# Substitutions in a nanobody against the Comamonas terminase small subunit

The target is the terminase small subunit from Comamonas.

Target sequence: MNHCRPYEEGETLKDGFDTLDAFTRLHERTGTEDDFLRVSAALNVAMARAADIDQKLVDLIAPSHDVMNALRERYEQTKVMRLTPDEIAPVAEALNYAQTIMDASSPQQMLEAHNTVTRVQAEQARTKAKEKNHAG

Starting nanobody, numbered sequentially along the chain: DVQLQESGGGLVQAGGSLRLSCAASGSVDGILILGWWRQAPGKEREFVARILGGRTIKLADSVKGRFTISIDSAENTLALQMNRLKPEDTAVYYCFAFKNGAYWGQGTQVTVSS

Modelled complex:
């Protein structure tokens, strides 16, 4: 499932609620790959906007990406999609800044950011699929 | 992991031009942001220009009309063409990439003498 799918014409941005539910699953119990992708997409959309708003937001959000990378690596070894207690605050703080960014951005700016992240993620997924096939 | 290598910095007279280059290597598929930030002595690092998703360009207001950013996706090279340089442009210029994490180059010094 592509949680960062391009928005349809007329859609409202409801990603905040869906993202918080996914984050809750990641830190209060074991989440799914979809939960990971939804939180990661929200953080990437926030990053895509951050430099345009205030360069300090880039620095404030970046630690959450280190956490999400560590979770991905740990998931590849353990198959458990769960944040450790020490990992919760950096992600929660970054998601709070993501909300601030959404509030400071026009719907069009958010749509463009969302669609860009979706495209980049889809291209990355196609590259990984090609690498597995050629390695096979 | 993305590795970034800047080149092209130097000393130039006010009104002159320089072209910075940044070669990106390693795992370069899926880079969301490629851009340039700069830091003058005693100042915070500030945004100069970036390309989002390989397509959408933004420049800081202070350099708009004087600087041009471009990317050669076949060679994974980001360039910053800097024209009509001013002493205020003196700084260390850093190449930046974001792909599931932030990657910074080592920086290249640009010095604009009056």
């Amino acid at each position: 499932m592509n949680h960062c799918r391009p928005y349809e014409e007329g859609e409202t941005l409801k990603d905040g609620f869906d993202t918080l539910d996914a984050f809750t699953r990641l830190h209060e119990r074991t989440g799914t790959e979809d939960d990971f992708l939804r939180v990661s997409a929200a953080l990437n959309v926030a990053m895509a906007r951050a430099a345009d708003i205030d360069q300090k937001l880039v620095d404030l959000i970046a630690p959450s990406h280190d956490v999400m990378n560590a979770l991905r690596e740990r998931y590849e070894q353990t198959k458990v999609m769960r944040l450790t207690p020490d990992e919760i605050a950096p992600v929660a703080e970054a998601l709070n800044y993501a909300q601030t960014i959404m509030d400071a951005s026009s719907p069009q700016q958010m749509l463009e950011a969302h669609n860009t992240v979706t495209r980049v993620q889809a291209e990355q997924a196609r590259t990984k699929a090609k690498e597995k096939n050629h390695a096979g | 992991d993305v590795q970034l290598q800047e080149s092209g910095g130097g000393l130039v007279q006010a009104g002159g031009s320089l072209r910075l280059s940044c070669a990106a290597s390693g795992s370069v598929d899926g880079i969301l942001i490629l851009g340039w930030w700069r830091q003058a002595p005693g100042k915070e690092r500030e945004f100069v220009a970036r390309i989002l998703g390989g397509r959408t360009i933004k420049l800081a207001d202070s350099v708009k009309g004087r600087f041009t950013i471009s990317i050669d996706s076949a060679e994974n090279t980001l360039a910053l063409q800097m024209n009509r340089l001013k002493p205020e442009d003196t700084a260390v210029y850093y190449c930046f990439a974001f792909k599931n994490g932030a990657y910074w180059g080592q920086g290249t010094q640009v010095t604009v003498s009056s």

Every structure and binding effect described here is computed rather than measured.

## Leu32Ser/Arg55Asp

For Leu32Ser/Arg55Asp, the predicted effect on binding is strongly unfavorable. In the starting nanobody, our first template, Leu32 of CDR1 lies against target Asn44 and Val117, while Arg55 of CDR2 rests on target Arg119 despite their shared charge. Aspartate might seem a better partner for that arginine, but the variant cannot be placed reliably on the target. Losing the leucine's hydrophobic surface could be responsible, although the two substitutions cannot be separated.

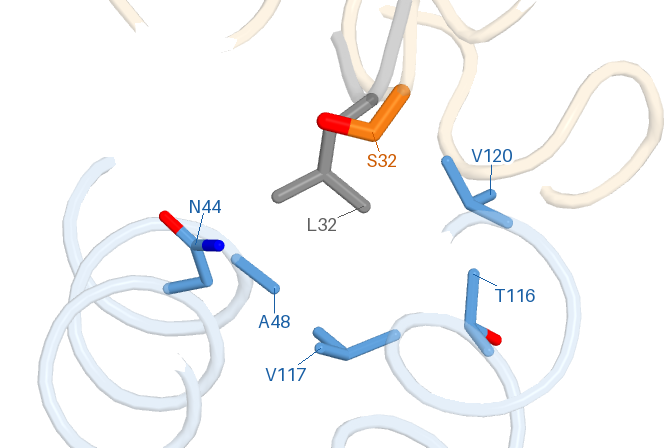
Leu32Ser overlaid on the template's pose near target Asn44, Ala48 and Val117, with the old side chain gray, the new one orange and target residues blue. In every panel, a dashed line is a polar contact in that particular model; the description keeps to bonds found in a majority of the models.

## Leu52Val

Against the template, Leu52Val is predicted to bind far more weakly. Leu52 in CDR2 touches both Ala48 and Thr116 of the target, and with valine no dependable binding mode emerges. The shorter, branched side chain may lack the reach that this template needs.

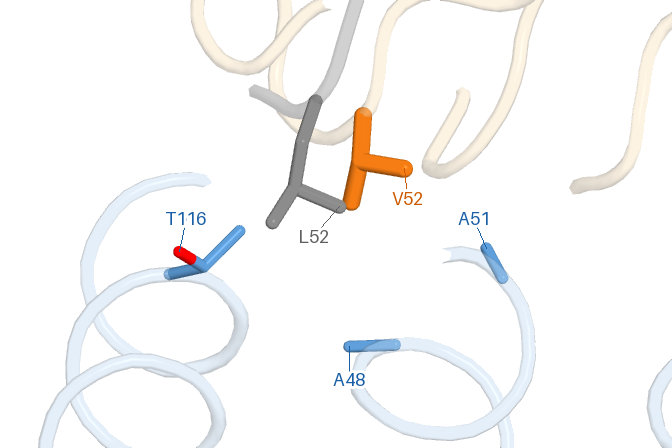
Leu52Val beside target Ala48, Ala51 and Thr116.

## Arg50Glu/Phe98Glu

With Arg50Glu/Phe98Glu, computed binding comes out much weaker than for the template. Arg50 in CDR2 forms a salt bridge with target Asp52, and Phe98 in CDR3 sits against target Met47 and His65. The variant's position is uncertain, but either substitution could plausibly hurt: one puts an acid opposite an acid, and the other puts a charge where an aromatic ring packs.

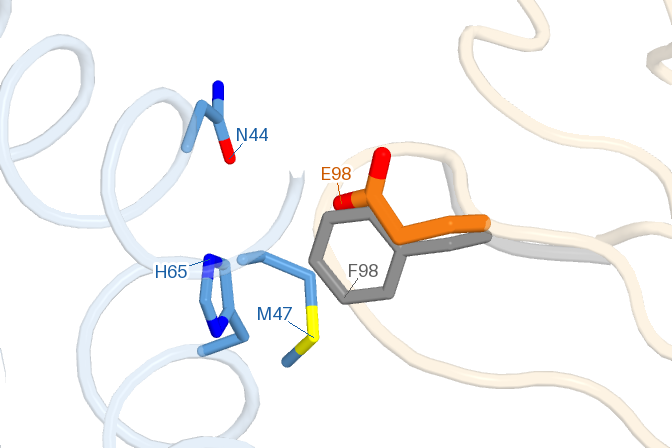
Phe98Glu overlaid on the template's pose, with target Asn44, Met47 and His65.

## Arg55Tyr

Arg55Tyr is predicted to reduce affinity sharply. It removes the positive charge beside target Arg119, yet leaves the nanobody without a well-defined placement. The packing between the two arginines may be worth more than their repulsion costs.

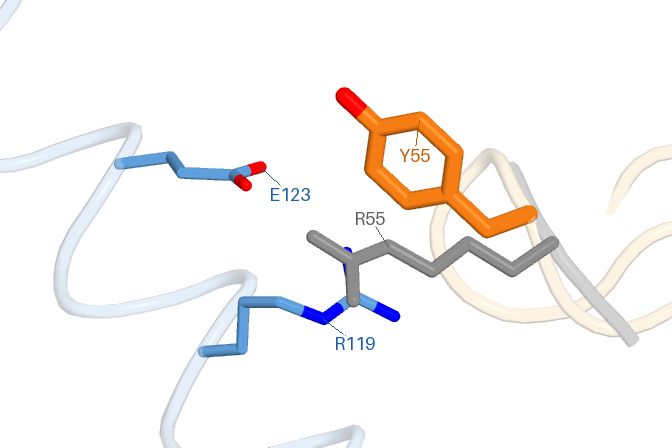
Arg55Tyr next to target Arg119 and Glu123.

## Thr56Arg

Thr56Arg makes the nanobody a better predicted binder. Thr56 in CDR2 has no consistent partner, whereas arginine reaches target Asp52 and forms a salt bridge, the likeliest source of the gain.

Other contacts shift too. Binder Gly30 gains a backbone hydrogen bond to target Gln124, and binder Asp29 settles against target Glu123 despite their like charges. The nanobody's Leu32 and Lys58 lose their packing against target Val117 and Asp52, respectively. This variant becomes the template.

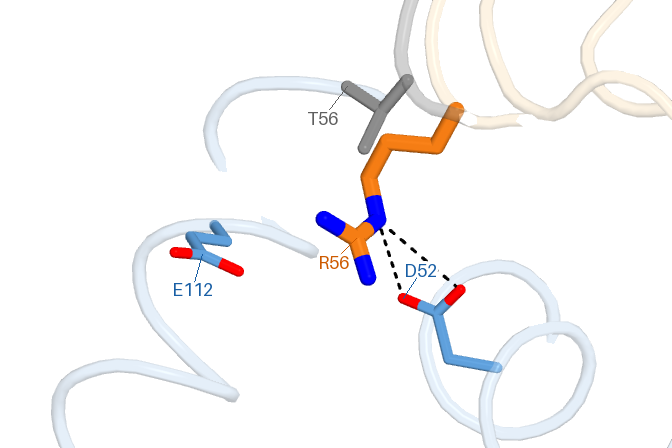
Thr56Arg with target Asp52 and Glu112.

## Gly30Thr/Leu52Val

For Gly30Thr/Leu52Val, the prediction is better binding. Thr30 in CDR1 keeps the backbone hydrogen bond to target Gln124 and adds packing against Glu123 and Gln124. Leu52 touches target Ala48 and Ala51 in this template, while valine retains only Ala51. Binder Arg56 now also packs against target Asp52 and hydrogen-bonds to Thr116.

Leu52Val alone is very damaging in the starting design, so perhaps Thr30 outweighs its cost, or Arg56 changes what position 52 needs. The pair cannot tell us which. Both substitutions are carried forward.

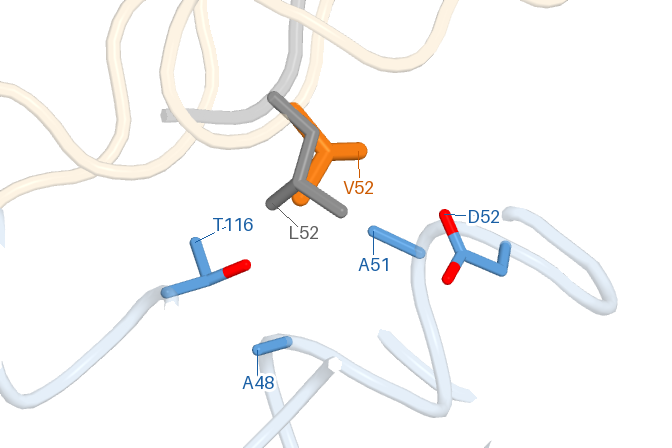
Leu52Val among target Ala48, Ala51, Asp52 and Thr116.

## Phe98Met/Asn100Lys

The computed verdict on Phe98Met/Asn100Lys is strongly unfavorable. In CDR3, methionine keeps the phenylalanine's partners, target Met47, Ala62 and His65. Lys100 trades a backbone hydrogen bond to target Asn69 for packing against Asn69 and Arg72, bringing two positive charges together.

Elsewhere, binder Ile33 and Lys99 lose contact with target Val58 and Gln124, while binder Arg50 and Val52 pick up target Gln55 and Ala48. Charge repulsion and the missing aromatic ring are both reasonable suspects, and the template stays as it is.

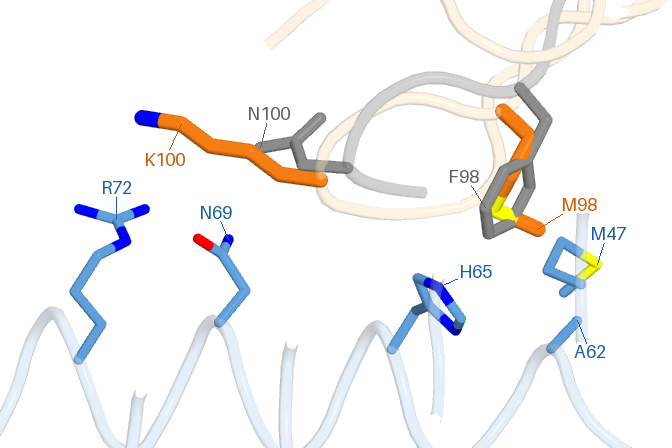
Phe98Met/Asn100Lys facing target Met47, Ala62, His65, Asn69 and Arg72.

## Gly101Val

Relative to the template, Gly101Val gives stronger modelled binding. Gly101 in CDR3 only grazes target Asn69, and valine supplies a side chain to pack against it. Binder Arg50 also gains a hydrogen bond to target Gln55. These gains apparently outweigh losing binder Asn100's backbone hydrogen bond to Asn69 and binder Ile33's contact with target Val58. Val101 joins the template.

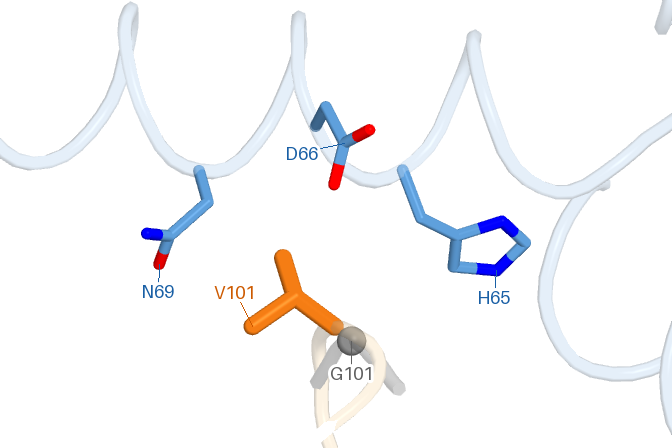
Gly101Val beside target His65, Asp66 and Asn69.

## Arg56Ser

With Arg56Ser, predicted binding falls far below the template's. By now Arg56 packs against target Asp52 and Glu112, forms a salt bridge with Asp52 and hydrogen-bonds to Thr116. Serine manages only a hydrogen bond to Asp52, and binder Val52 loses target Ala51. A short, neutral side chain seems a poor substitute at this acidic patch.

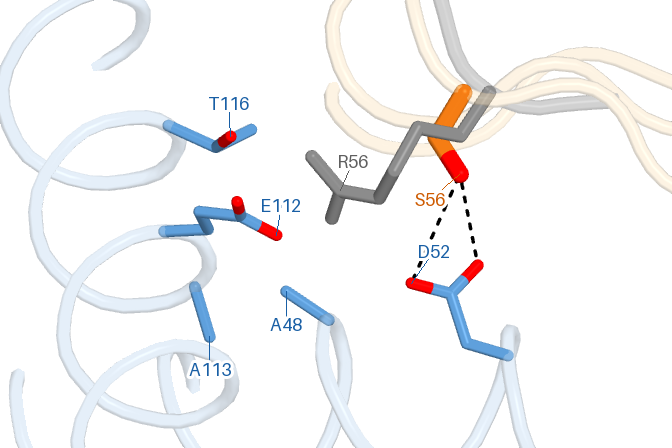
Arg56Ser with target Asp52, Glu112 and Thr116.

## Val52Tyr

Val52Tyr is expected to lower affinity substantially. In the current template, Val52 nestles against target Ala48 and Ala51, and with tyrosine the complex has no reliable arrangement. The ring is probably too bulky for a position so close to the helix.

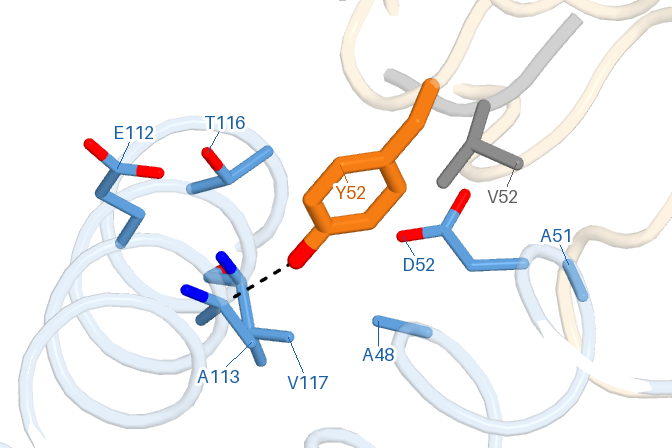
Val52Tyr near target Ala48, Ala51, Ala113 and Thr116.

## Arg50Gly

Arg50Gly makes the nanobody bind much worse in the prediction. Here Arg50 lies against target Ala51 and hydrogen-bonds to its backbone and to Gln55, whereas glycine makes no lasting contact. New interactions appear elsewhere, including a salt bridge from framework Arg45 to target Asp59, but they apparently cannot replace the missing side chain.

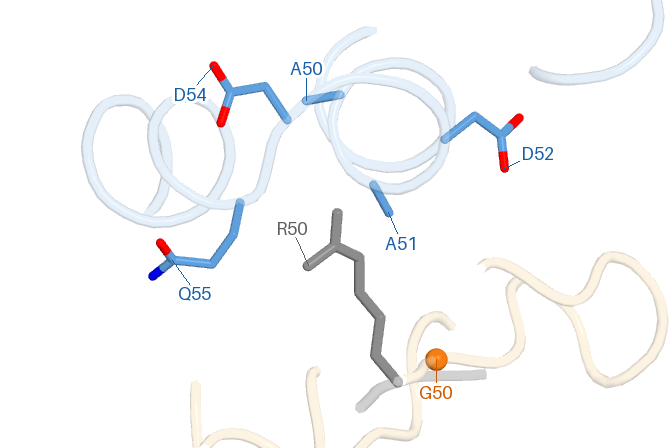
Arg50Gly opposite target Ala51, Asp52 and Gln55.

## Arg55Trp

The computed call on Arg55Trp is far worse binding. Where arginine packs against target Arg119, tryptophan merely brushes Glu112, Thr116 and Arg119. The large, rigid ring seems to find no surface to settle on.

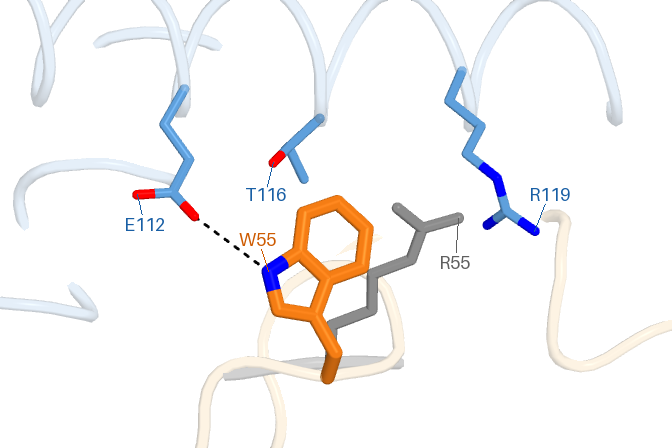
Arg55Trp with target Glu112, Thr116 and Arg119.

## Arg56Glu

For Arg56Glu, the binding prediction is very unfavorable. The arginine's salt bridge to target Asp52, its hydrogen bond to Thr116 and its packing all disappear, and the new carboxylate sits near target Glu112. Binder Val52 again loses Ala51, although binder Lys58 gains a hydrogen bond to the backbone of Asp52. Taken with threonine and serine, this suggests that position 56 needs both reach and positive charge.

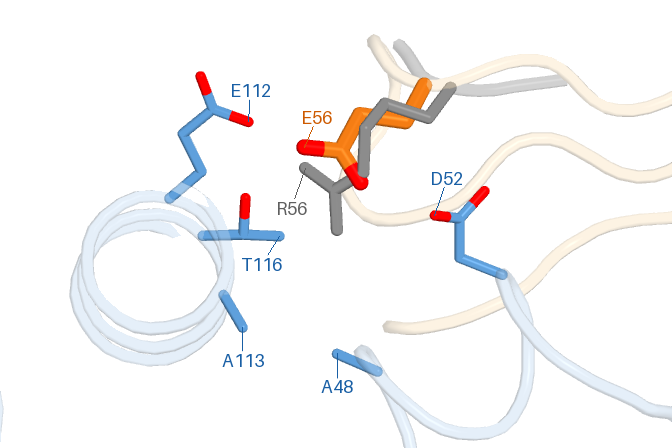
Arg56Glu among target Asp52, Glu112 and Thr116.

## Arg55Tyr in the updated template

Compared with the current template, Arg55Tyr gives weaker predicted binding, though the penalty is milder than in the starting design. Tyrosine now finds a hydrogen bond to target Glu112 but gives up the packing against Arg119. As with tryptophan, that lost packing may explain the decline, and Arg55 stays.

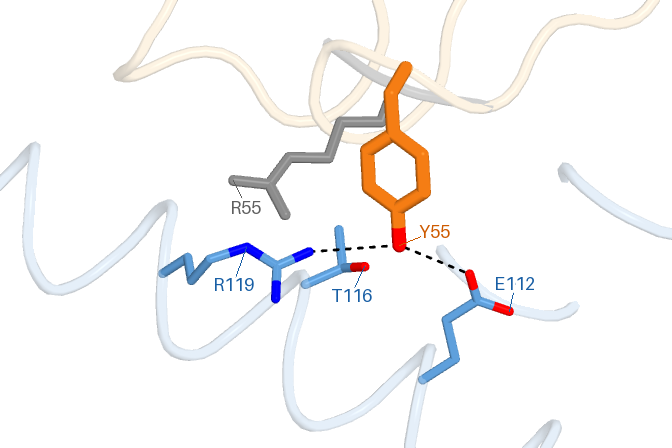
Arg55Tyr beside target Glu112, Thr116 and Arg119.

## Arg50Trp

With Arg50Trp, modelled binding comes out stronger than for the template. Tryptophan keeps both the packing against target Ala51 and the hydrogen bond to its backbone, for which the indole NH is a suitable donor. It gives up the hydrogen bond to Gln55 but lies against Gln55 and Val58, and binder Ile33 regains its contact with Val58. Broader packing with a retained polar anchor probably explains the gain, and Trp50 is kept.

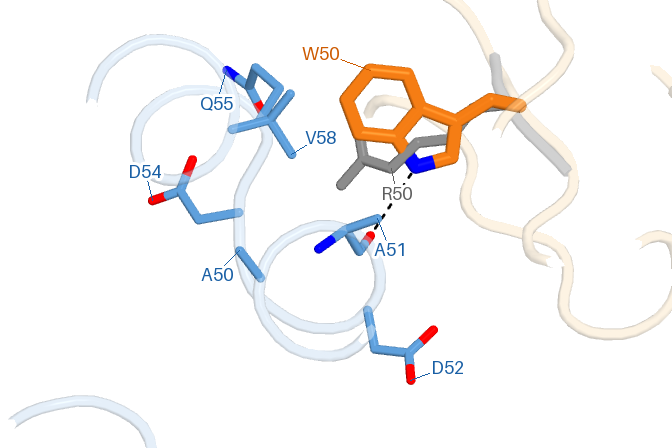
Arg50Trp against target Ala51, Gln55 and Val58.

## Gly30Thr/Arg50Trp/Leu52Val/Thr56Arg/Gly101Val

The best design overall carries these five substitutions. It is predicted to bind far better than the starting nanobody, and its interface is modelled with confidence.

Final sequence: DVQLQESGGGLVQAGGSLRLSCAASGSVDTILILGWWRQAPGKEREFVAWIVGGRRIKLADSVKGRFTISIDSAENTLALQMNRLKPEDTAVYYCFAFKNVAYWGQGTQVTVSS

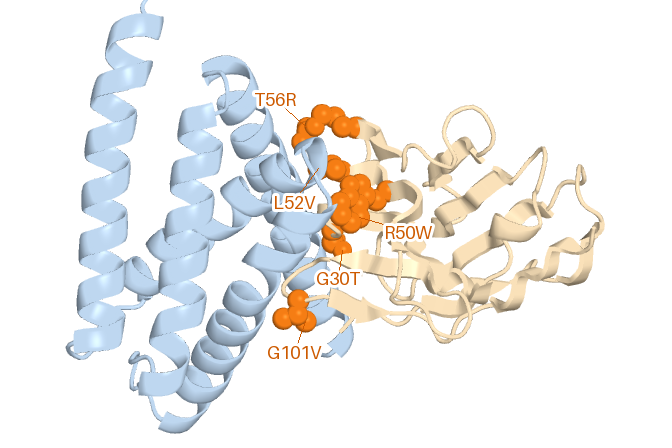
The whole final complex, with the target pale blue, the nanobody pale orange and the substituted side chains as orange spheres.

## What this target wants from a binder

The predictions favor a long, positive side chain at binder position 56, where arginine ends up forming salt bridges with both target Asp52 and Glu112. At 50 they favor a large hydrogen-bond donor, with tryptophan covering target Ala51, Gln55 and Val58. Position 52 suits an aliphatic residue, though valine succeeds only alongside Thr30 and Arg56. At 55, arginine fares best despite neighboring target Arg119.

Around this CDR2 core, the favored design has compact side chains in place of glycines: Val101 against target Asp66 and Asn69, and Thr30, never tested alone, against target Glu123 and Gln124. It also keeps the hydrophobic Leu32, Ile33 and Phe98 around target Met47.

The predictions argue against short or acidic residues at 56, glycine at 50, tyrosine at 52, and tyrosine or tryptophan at 55. Serine at 32, acids at 50, 55 or 98, methionine at 98 and lysine at 100 also look risky, although that evidence comes only from paired substitutions.